Q: The target is a DUF2884 domain-containing protein from Pseudoalteromonas, possibly just one domain of it, and the binder is a 92-residue minibinder.

Target: MKTFTKKTLSTHSKTLGTALILSSGLLSGSALAHNNLNSINISSDSCNMAFQHTVRIQPNTLEIQTQNDHVMRIEQDGTLYINDEAISLSSQEQQTLENYADNLRQQLPQVANIALEGVKIAGIAIDEVGNAFGLNSMDSMSELMEELSVKIHDQFYQDGTFVMSQQGFDSIDDTFGESFESKMEEAMQAAVMDSIGGLLVALGSELIGSGGDMDEFEKRMENMGKQIEQKVALQAKNLEQKAEAFCGSIEQLALQEDQLQEFLPELKAYDLFAVNH

Starting binder: MFSIGKDPRKSLKYLKMYRRILKEEKKETKKEIKEYEEKKEKEGLSEEEEDIYILLRATKAQLKFLIGLNLAMQVYVIAKFVLKMFENSDEN

Predicted complex (target, then binder):
């Protein structure tokens, strides 16, 4: 035996077994319980807020409707109505309100944009993996992503109006319920098992001298790796950055609400962001 | 089994850690493949060495699959994180 490093000898004796163990770890999540996950536990409290009321955003109007059907309406020019009654504001108060409304209009739709982009990017990655391995189980995951995309879109966009409410989030959460998650888990289990099966077939063909099946399999894997890196990895990084930035924007909106309510204490009843504690 | 949907923040951190492990194993496997390819070109490989070389290539292929699937899971979890950011049912 050529003098390989101690590391090479260890890899030589357990190479495929390591990949199979890692496949199992990805599916089970048992590594979370086994490894040091205390540092991985919720690292930031900044995005732990309850959302209250219903916000409706139209091109020229922003409305906040409470559970008691009280309505705060902010027109594009900063004019404030509470239950259809115009409220007199100083120039400074109107400017503060305009800034708040502009920030809500710019930032709140990002919840839908980030979610839809994430589902779309996940679907692209699922398709690339499925194409490379010829896995029918990945088609099922792709269909689940499409269904999820439609549900998310329809909950946030109603008759040309952006709508954000706790009831809307609860409806989307029902979509992520036990039935959907079970189908996703079953599809992922099948995909991992099929990938192992396909690999064993290619390996077996090479060992009995059929030839060529391993080379074709490797070419597909290399192309998959390139396509995912080009189409998905950068977008995933950008998406995570957008999610972190959105978290920061919500914190700033909550602070802006507090400042606004110092001027106009009656607006406290229309507070969108509450601390969960 | 796999608990992607239960806690998106923990799931994302786990998936990132796991991706790093997968990439390190793939990098190590690629180095060994290169060593066997150089030996094959210069001296040829024994029957046992050919079997190891094939196993290393199989390992690399499976690691590429896991890395791709891991990335799909990460972006799915990011979408879910944003949608569950305002969930308050678990605070009770």
């Amino acid at each position: 035996m050529k003098t390989f490093t101690k590391k090479t000898l260890s890899t030589h004796s357990k190479t495929l077994g390591t990949a199979l163990i890692l496949s199992s770890g990805l599916l089970s999540g048992s590594a979370l319980a086994h490894n040091n996950l205390n540092s991985i536990n919720i690292s930031s409290d900044s995005c732990n807020m309850a959302f209250q009321h219903t916000v409706r955003i139209q091109p020229n109007t922003l409305e906040i409707q409470t559970q008691n059907d009280h309505v705060m309406r902010i027109e594009q020019d900063g004019t404030l109505y509470i239950n259809d009654e115009a409220i007199s504001l100083s120039s400074q108060e109107q400017q503060t309100l305009e800034n708040y409304a502009d920030n809500l209009r710019q930032q709140l739709p990002q919840v839908a944009n980030i979610a839809l982009e994430g589902v779309k990017i996940a679907g692209i990655a699922i398709d690339e993996v499925g194409n490379a391995f010829g896995l029918n189980s990945m088609d099922s995951m792709s269909e689940l992503m499409e269904e999820l995309s439609v549900k998310i879109h329809d909950q946030f966009y109603q008759d040309g109006t952006f709508v954000m409410s706790q009831q809307g989030f609860d409806s989307i959460d029902d979509t992520f319920g036990e039935s959907f998650e079970s189908k996703m888990e079953e599809a992922m289990q099948a995909a991992v098992m099929d990938s192992i099966g396909g690999l064993l077939v290619a390996l077996g063909s090479e060992l009995i001298g059929s030839g060529g099946d391993m080379d074709e399999f490797e070419k597909r894997m290399e192309n998959m790796g390139k396509q995912i890196e080009q189409k998905v990895a950068l977008q995933a990084k950008n998406l995570e950055q957008k999610a972190e930035a959105f978290c920061g924007s919500i914190e700033q909106l909550a602070l802006q609400e507090d400042q606004l309510q110092e001027f106009l204490p009656e607006l406290k009843a229309y507070d969108l962001f509450a601390v969960n504690h | 089994m796999f608990s992607i949907g239960k806690d998106p923040r923990k799931s994302l951190k786990y998936l990132k850690m796991y991706r790093r492990i997968l990439k390190e194993e793939k990098k190590e496997t690629k180095k060994e493949i290169k060593e066997y390819e150089e030996k094959k070109e210069k001296e040829g490989l024994s029957e046992e060495e050919e079997d190891i070389y094939i196993l290393l290539r199989a390992t690399k292929a499976q690691l590429k699959f896991l890395i791709g699937l891991n990335l799909a899971m990460q972006v799915y979890v990011i979408a879910k994180f944003v949608l569950k950011m305002f969930e308050n049912s678990d605070e009770n």

What is the site like?

A: It is mostly helical and largely hydrophobic, with several acidic residues. Both binder helices touch it, the second more extensively. Every structure and effect on binding described here is computed rather than measured.

Q: Each mutant is built on the best binder so far, the incumbent, and compared with it. What does K10L/K64E do?

A: Binder K10 grazes target I42, and K64 rests against target M221. The modelled interface is essentially unchanged, so the start stays. L10 sits more fully against I42 and E64 keeps M221, with no evident net benefit.

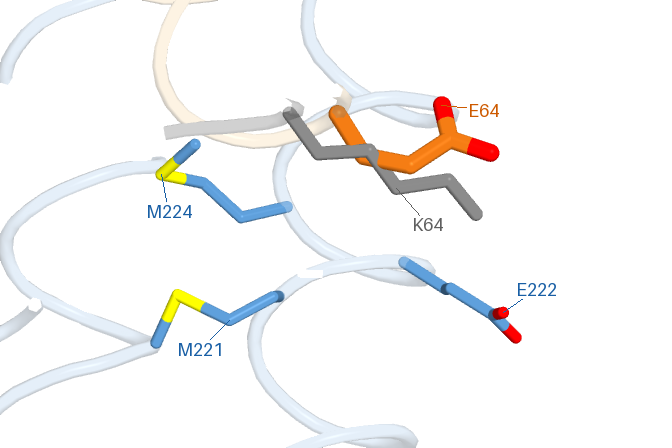
K64E beside target M221, E222 and M224, with the old side chain gray, the new one orange and target residues blue. The close-ups each come from a single predicted structure, whose polar contacts are dashed; the text goes by what most predictions agree on, which may be fewer bonds.

Q: And A61G?

A: A61, in the second helix, lies against target F217. The modelled interface holds level. Glycine only skims target F217 and M221, suggesting that the methyl group contributes little.

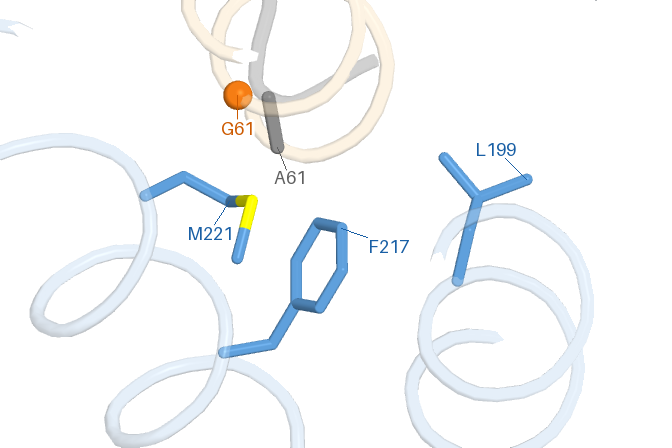
A61G with target L199, F217 and M221.

Q: What about A58I/V75P?

A: In the same helix, A58 touches target L199, and V75 touches target I121, A122 and A236. The modelled interface improves, making this the incumbent. I58 reaches target L199, L203 and M214, while P75 fits against target G118, I121 and A122. Isoleucine may fill hydrophobic space, and compact proline may suit the surface despite its tendency to bend helices. Neither mutation can be credited alone.

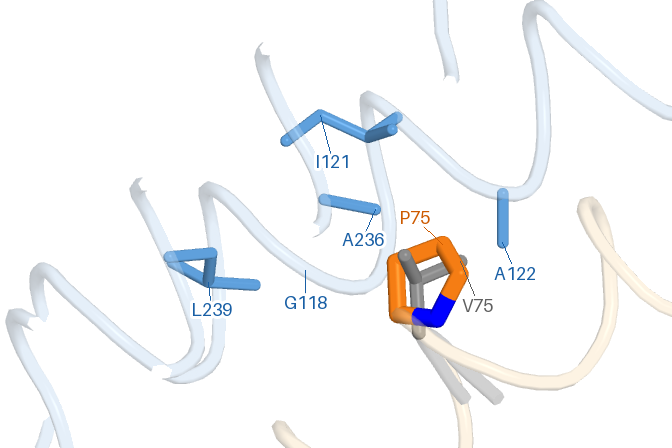
V75P with target G118, I121, A122, A236 and L239.

Q: How does Y14W/L71V fare?

A: Y14, in the first helix, hydrogen-bonds to the backbone of target G25 and touches G29 and L32. Binder L71 meets target I228. Here the modelled interface deteriorates. W14 contacts target G29, A33 and L37 without that hydrogen bond, and V71 contacts target I228 and V232. Losing the hydroxyl could matter, as could valine's weaker preference for helices.

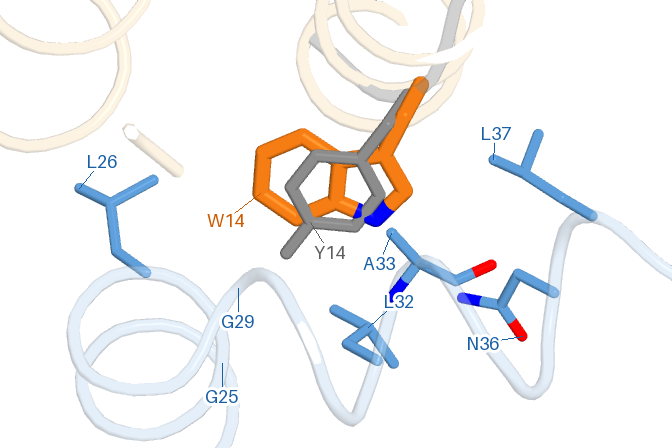
Y14W with target G25, G29, L32, A33 and L37.

Q: What happens with G68L?

A: G68, in the second helix, scarcely reaches target V129 and I228. This mutation improves the modelled interface and is carried forward. Leucine nestles among target V129, F133, G225, I228 and E229, probably filling a largely nonpolar gap that glycine leaves open.

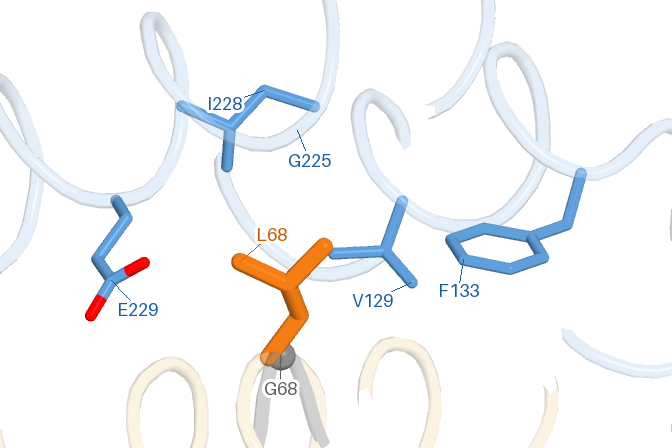
G68L with target V129, F133, G225, I228 and E229.

Q: And M1H/L56E?

A: Binder M1, in the opening loop, leans on target L26 and shares a backbone hydrogen bond with it. L56, in the second helix, has no consistent partner. The modelled interface deteriorates sharply. H1 loses hold of the target, E56 only brushes target H12, and the binder shifts, with its F2 leaving target M184 and M188. A lost loop anchor or a poorly accommodated charge could be responsible.

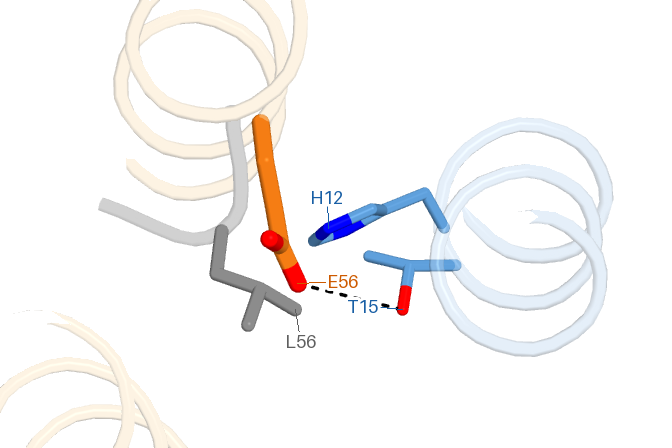
L56E with target H12 and T15.

Q: What does E32K/K64H do?

A: Binder E32 grazes target T11, while K64 touches target F133 and G225 and forms a salt bridge with E229. Little changes in the modelled interface overall. K32 skims target T15, and H64 keeps F133 and G225 while hydrogen-bonding to target E222, which may offset the lost bridge.

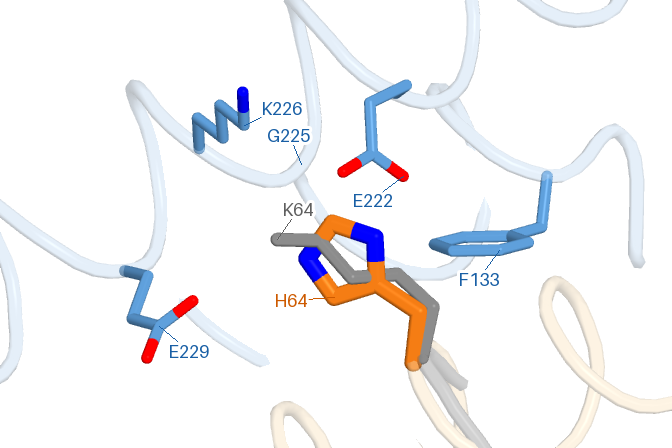
K64H with target F133, E222, G225 and E229.

Q: How about L55P/M85W?

A: In the second helix, L55 has no persistent contact, and M85 lies against target C47, F246 and C247. The modelled interface comes out about even. P55 also lacks a partner. W85 hydrogen-bonds to the backbone of C47 and trades F246 for target A243, while binder V82 loses both of those, so gains and losses may cancel.

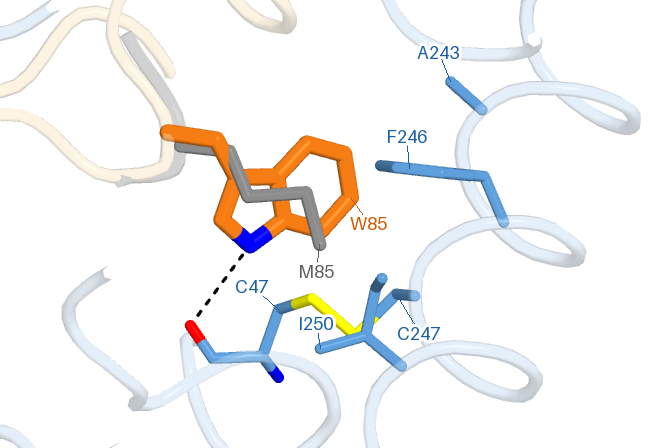
M85W with target C47, A243, F246 and C247.

Q: And L56I?

A: Binder L56 has no stable contact in the incumbent, and the mutation leaves the modelled interface comparable. Isoleucine does reach target H12, apparently to little effect.

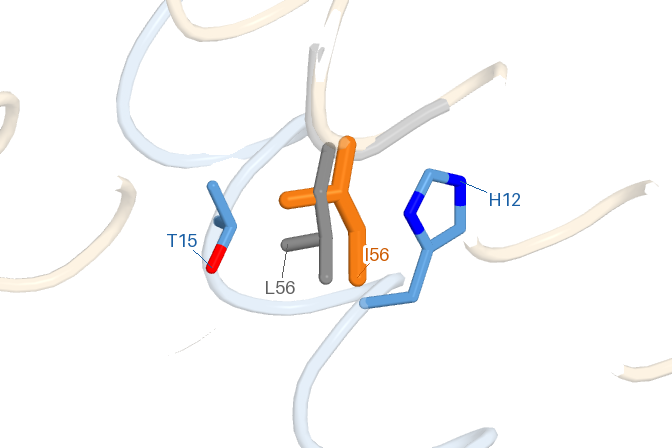
L56I with target H12 and T15.

Q: What comes of L22Q?

A: Binder L22, in the first helix, touches the target's own L22. The modelled interface neither improves nor deteriorates. Glutamine finds no regular partner, but binder R19 gains a salt bridge to target E229. The leucine contact may be dispensable, or its loss compensated.

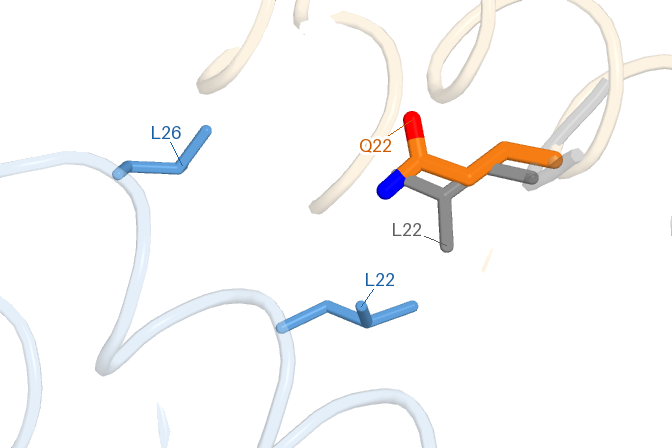
Binder L22Q with target L22 and L26.

Q: What about V82T?

A: V82, late in the second helix, sits among target V111, I114, A243 and F246. There is no appreciable change in the modelled interface. Threonine keeps all but A243, probably because its branched shape resembles valine's.

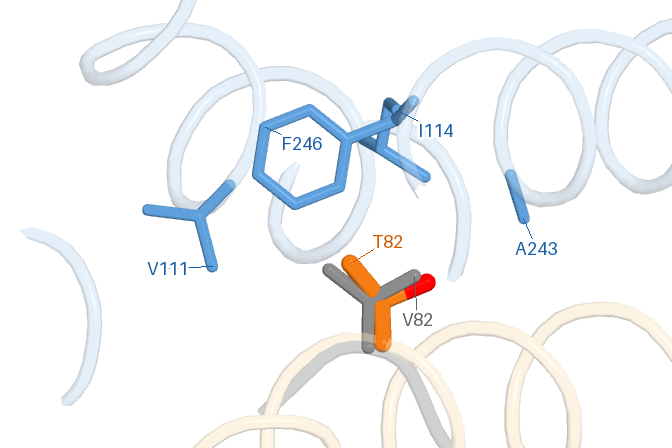
V82T with target V111, I114, A243 and F246.

Q: And K80H?

A: Binder K80 forms a salt bridge with target E181. The modelled interface stays on a par with the incumbent's. Histidine instead rests against target F176, so ring packing may substitute for the charge pair.

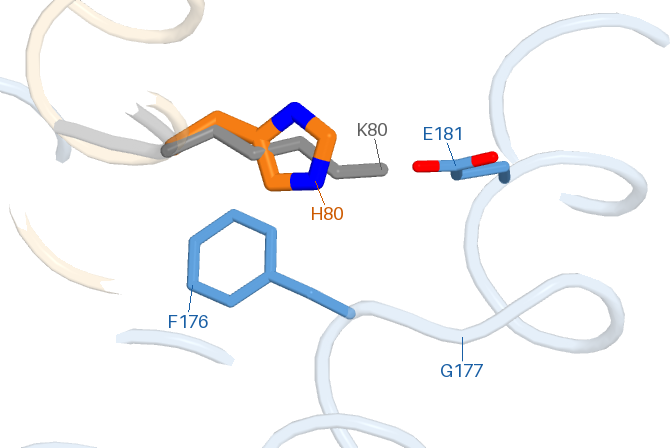
K80H with target F176, G177 and E181.

Q: How does I67Q/P75F fare?

A: Binder I67 brushes target E229, and P75 meets target G118, I121 and A236. With this pair, the modelled interface deteriorates. Q67 has no lasting contact, and F75 adds target A122 and L239. However, binder L68 loses target F133, and binder K23 and K26 lose their salt bridges to target E229 and E222. The bulky ring may disturb the wider fit, though I67Q could share the blame.

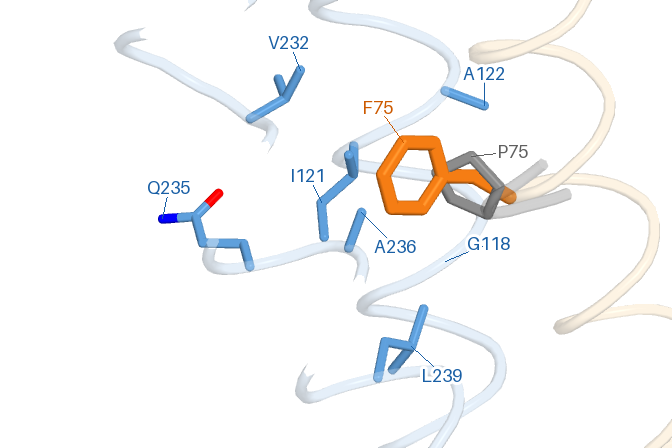
P75F with target G118, I121, A122, A236 and L239.

Q: What does S3N do?

A: S3, in the opening loop, hydrogen-bonds to target E185. The modelled interface is much the same. Asparagine keeps that bond and also touches target E181, so either small polar residue seems to serve.

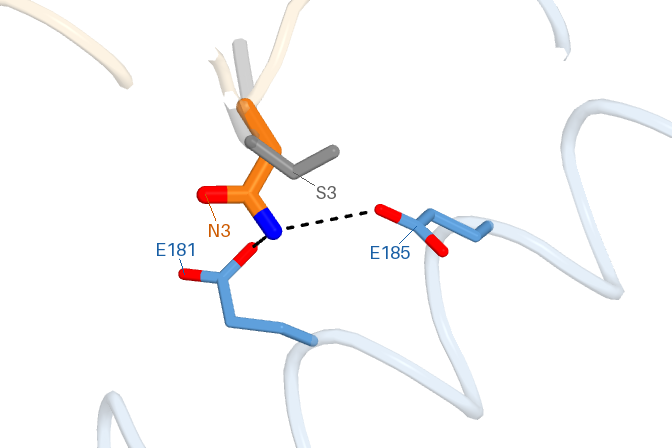
S3N with target E181 and E185.

Q: Which design is best overall?

A: It is A58I/G68L/V75P, whose modelled interface improves greatly on the start and is predicted with confidence.

Final binder: MFSIGKDPRKSLKYLKMYRRILKEEKKETKKEIKEYEEKKEKEGLSEEEEDIYILLRITKAQLKFLILLNLAMQPYVIAKFVLKMFENSDEN

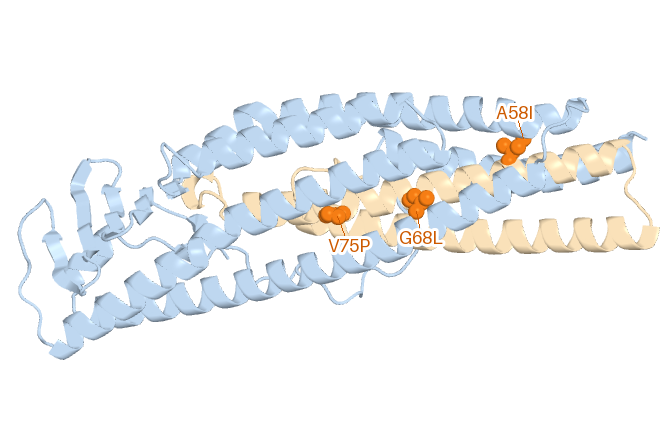
The final complex, with the target pale blue, the binder pale orange and the side chains from A58I/G68L/V75P as orange spheres.

Q: What does this target want from a binder?

A: The predictions favor a long hydrophobic face on the second helix, with its gaps filled. The clearest case is leucine at binder position 68, beside target V129, F133 and I228. Isoleucine at 58 and compact proline at 75 are favored as a pair. Binder F65, Y76, L83 and F86 also pack broadly, though no mutant tests them, and position 82 accepts either valine or threonine.

Around that face, binder K16, K23, K26, R57, K64, K80 and K84 pair with target acids, although histidine is tolerated at 64 and 80. The predictions argue against M1H/L56E most strongly, and also against Y14W/L71V and I67Q/P75F. That suggests preserving the opening loop's hold on target L26 and being wary of extra bulk at binder positions 14 and 75, since a new local contact can come at the expense of others.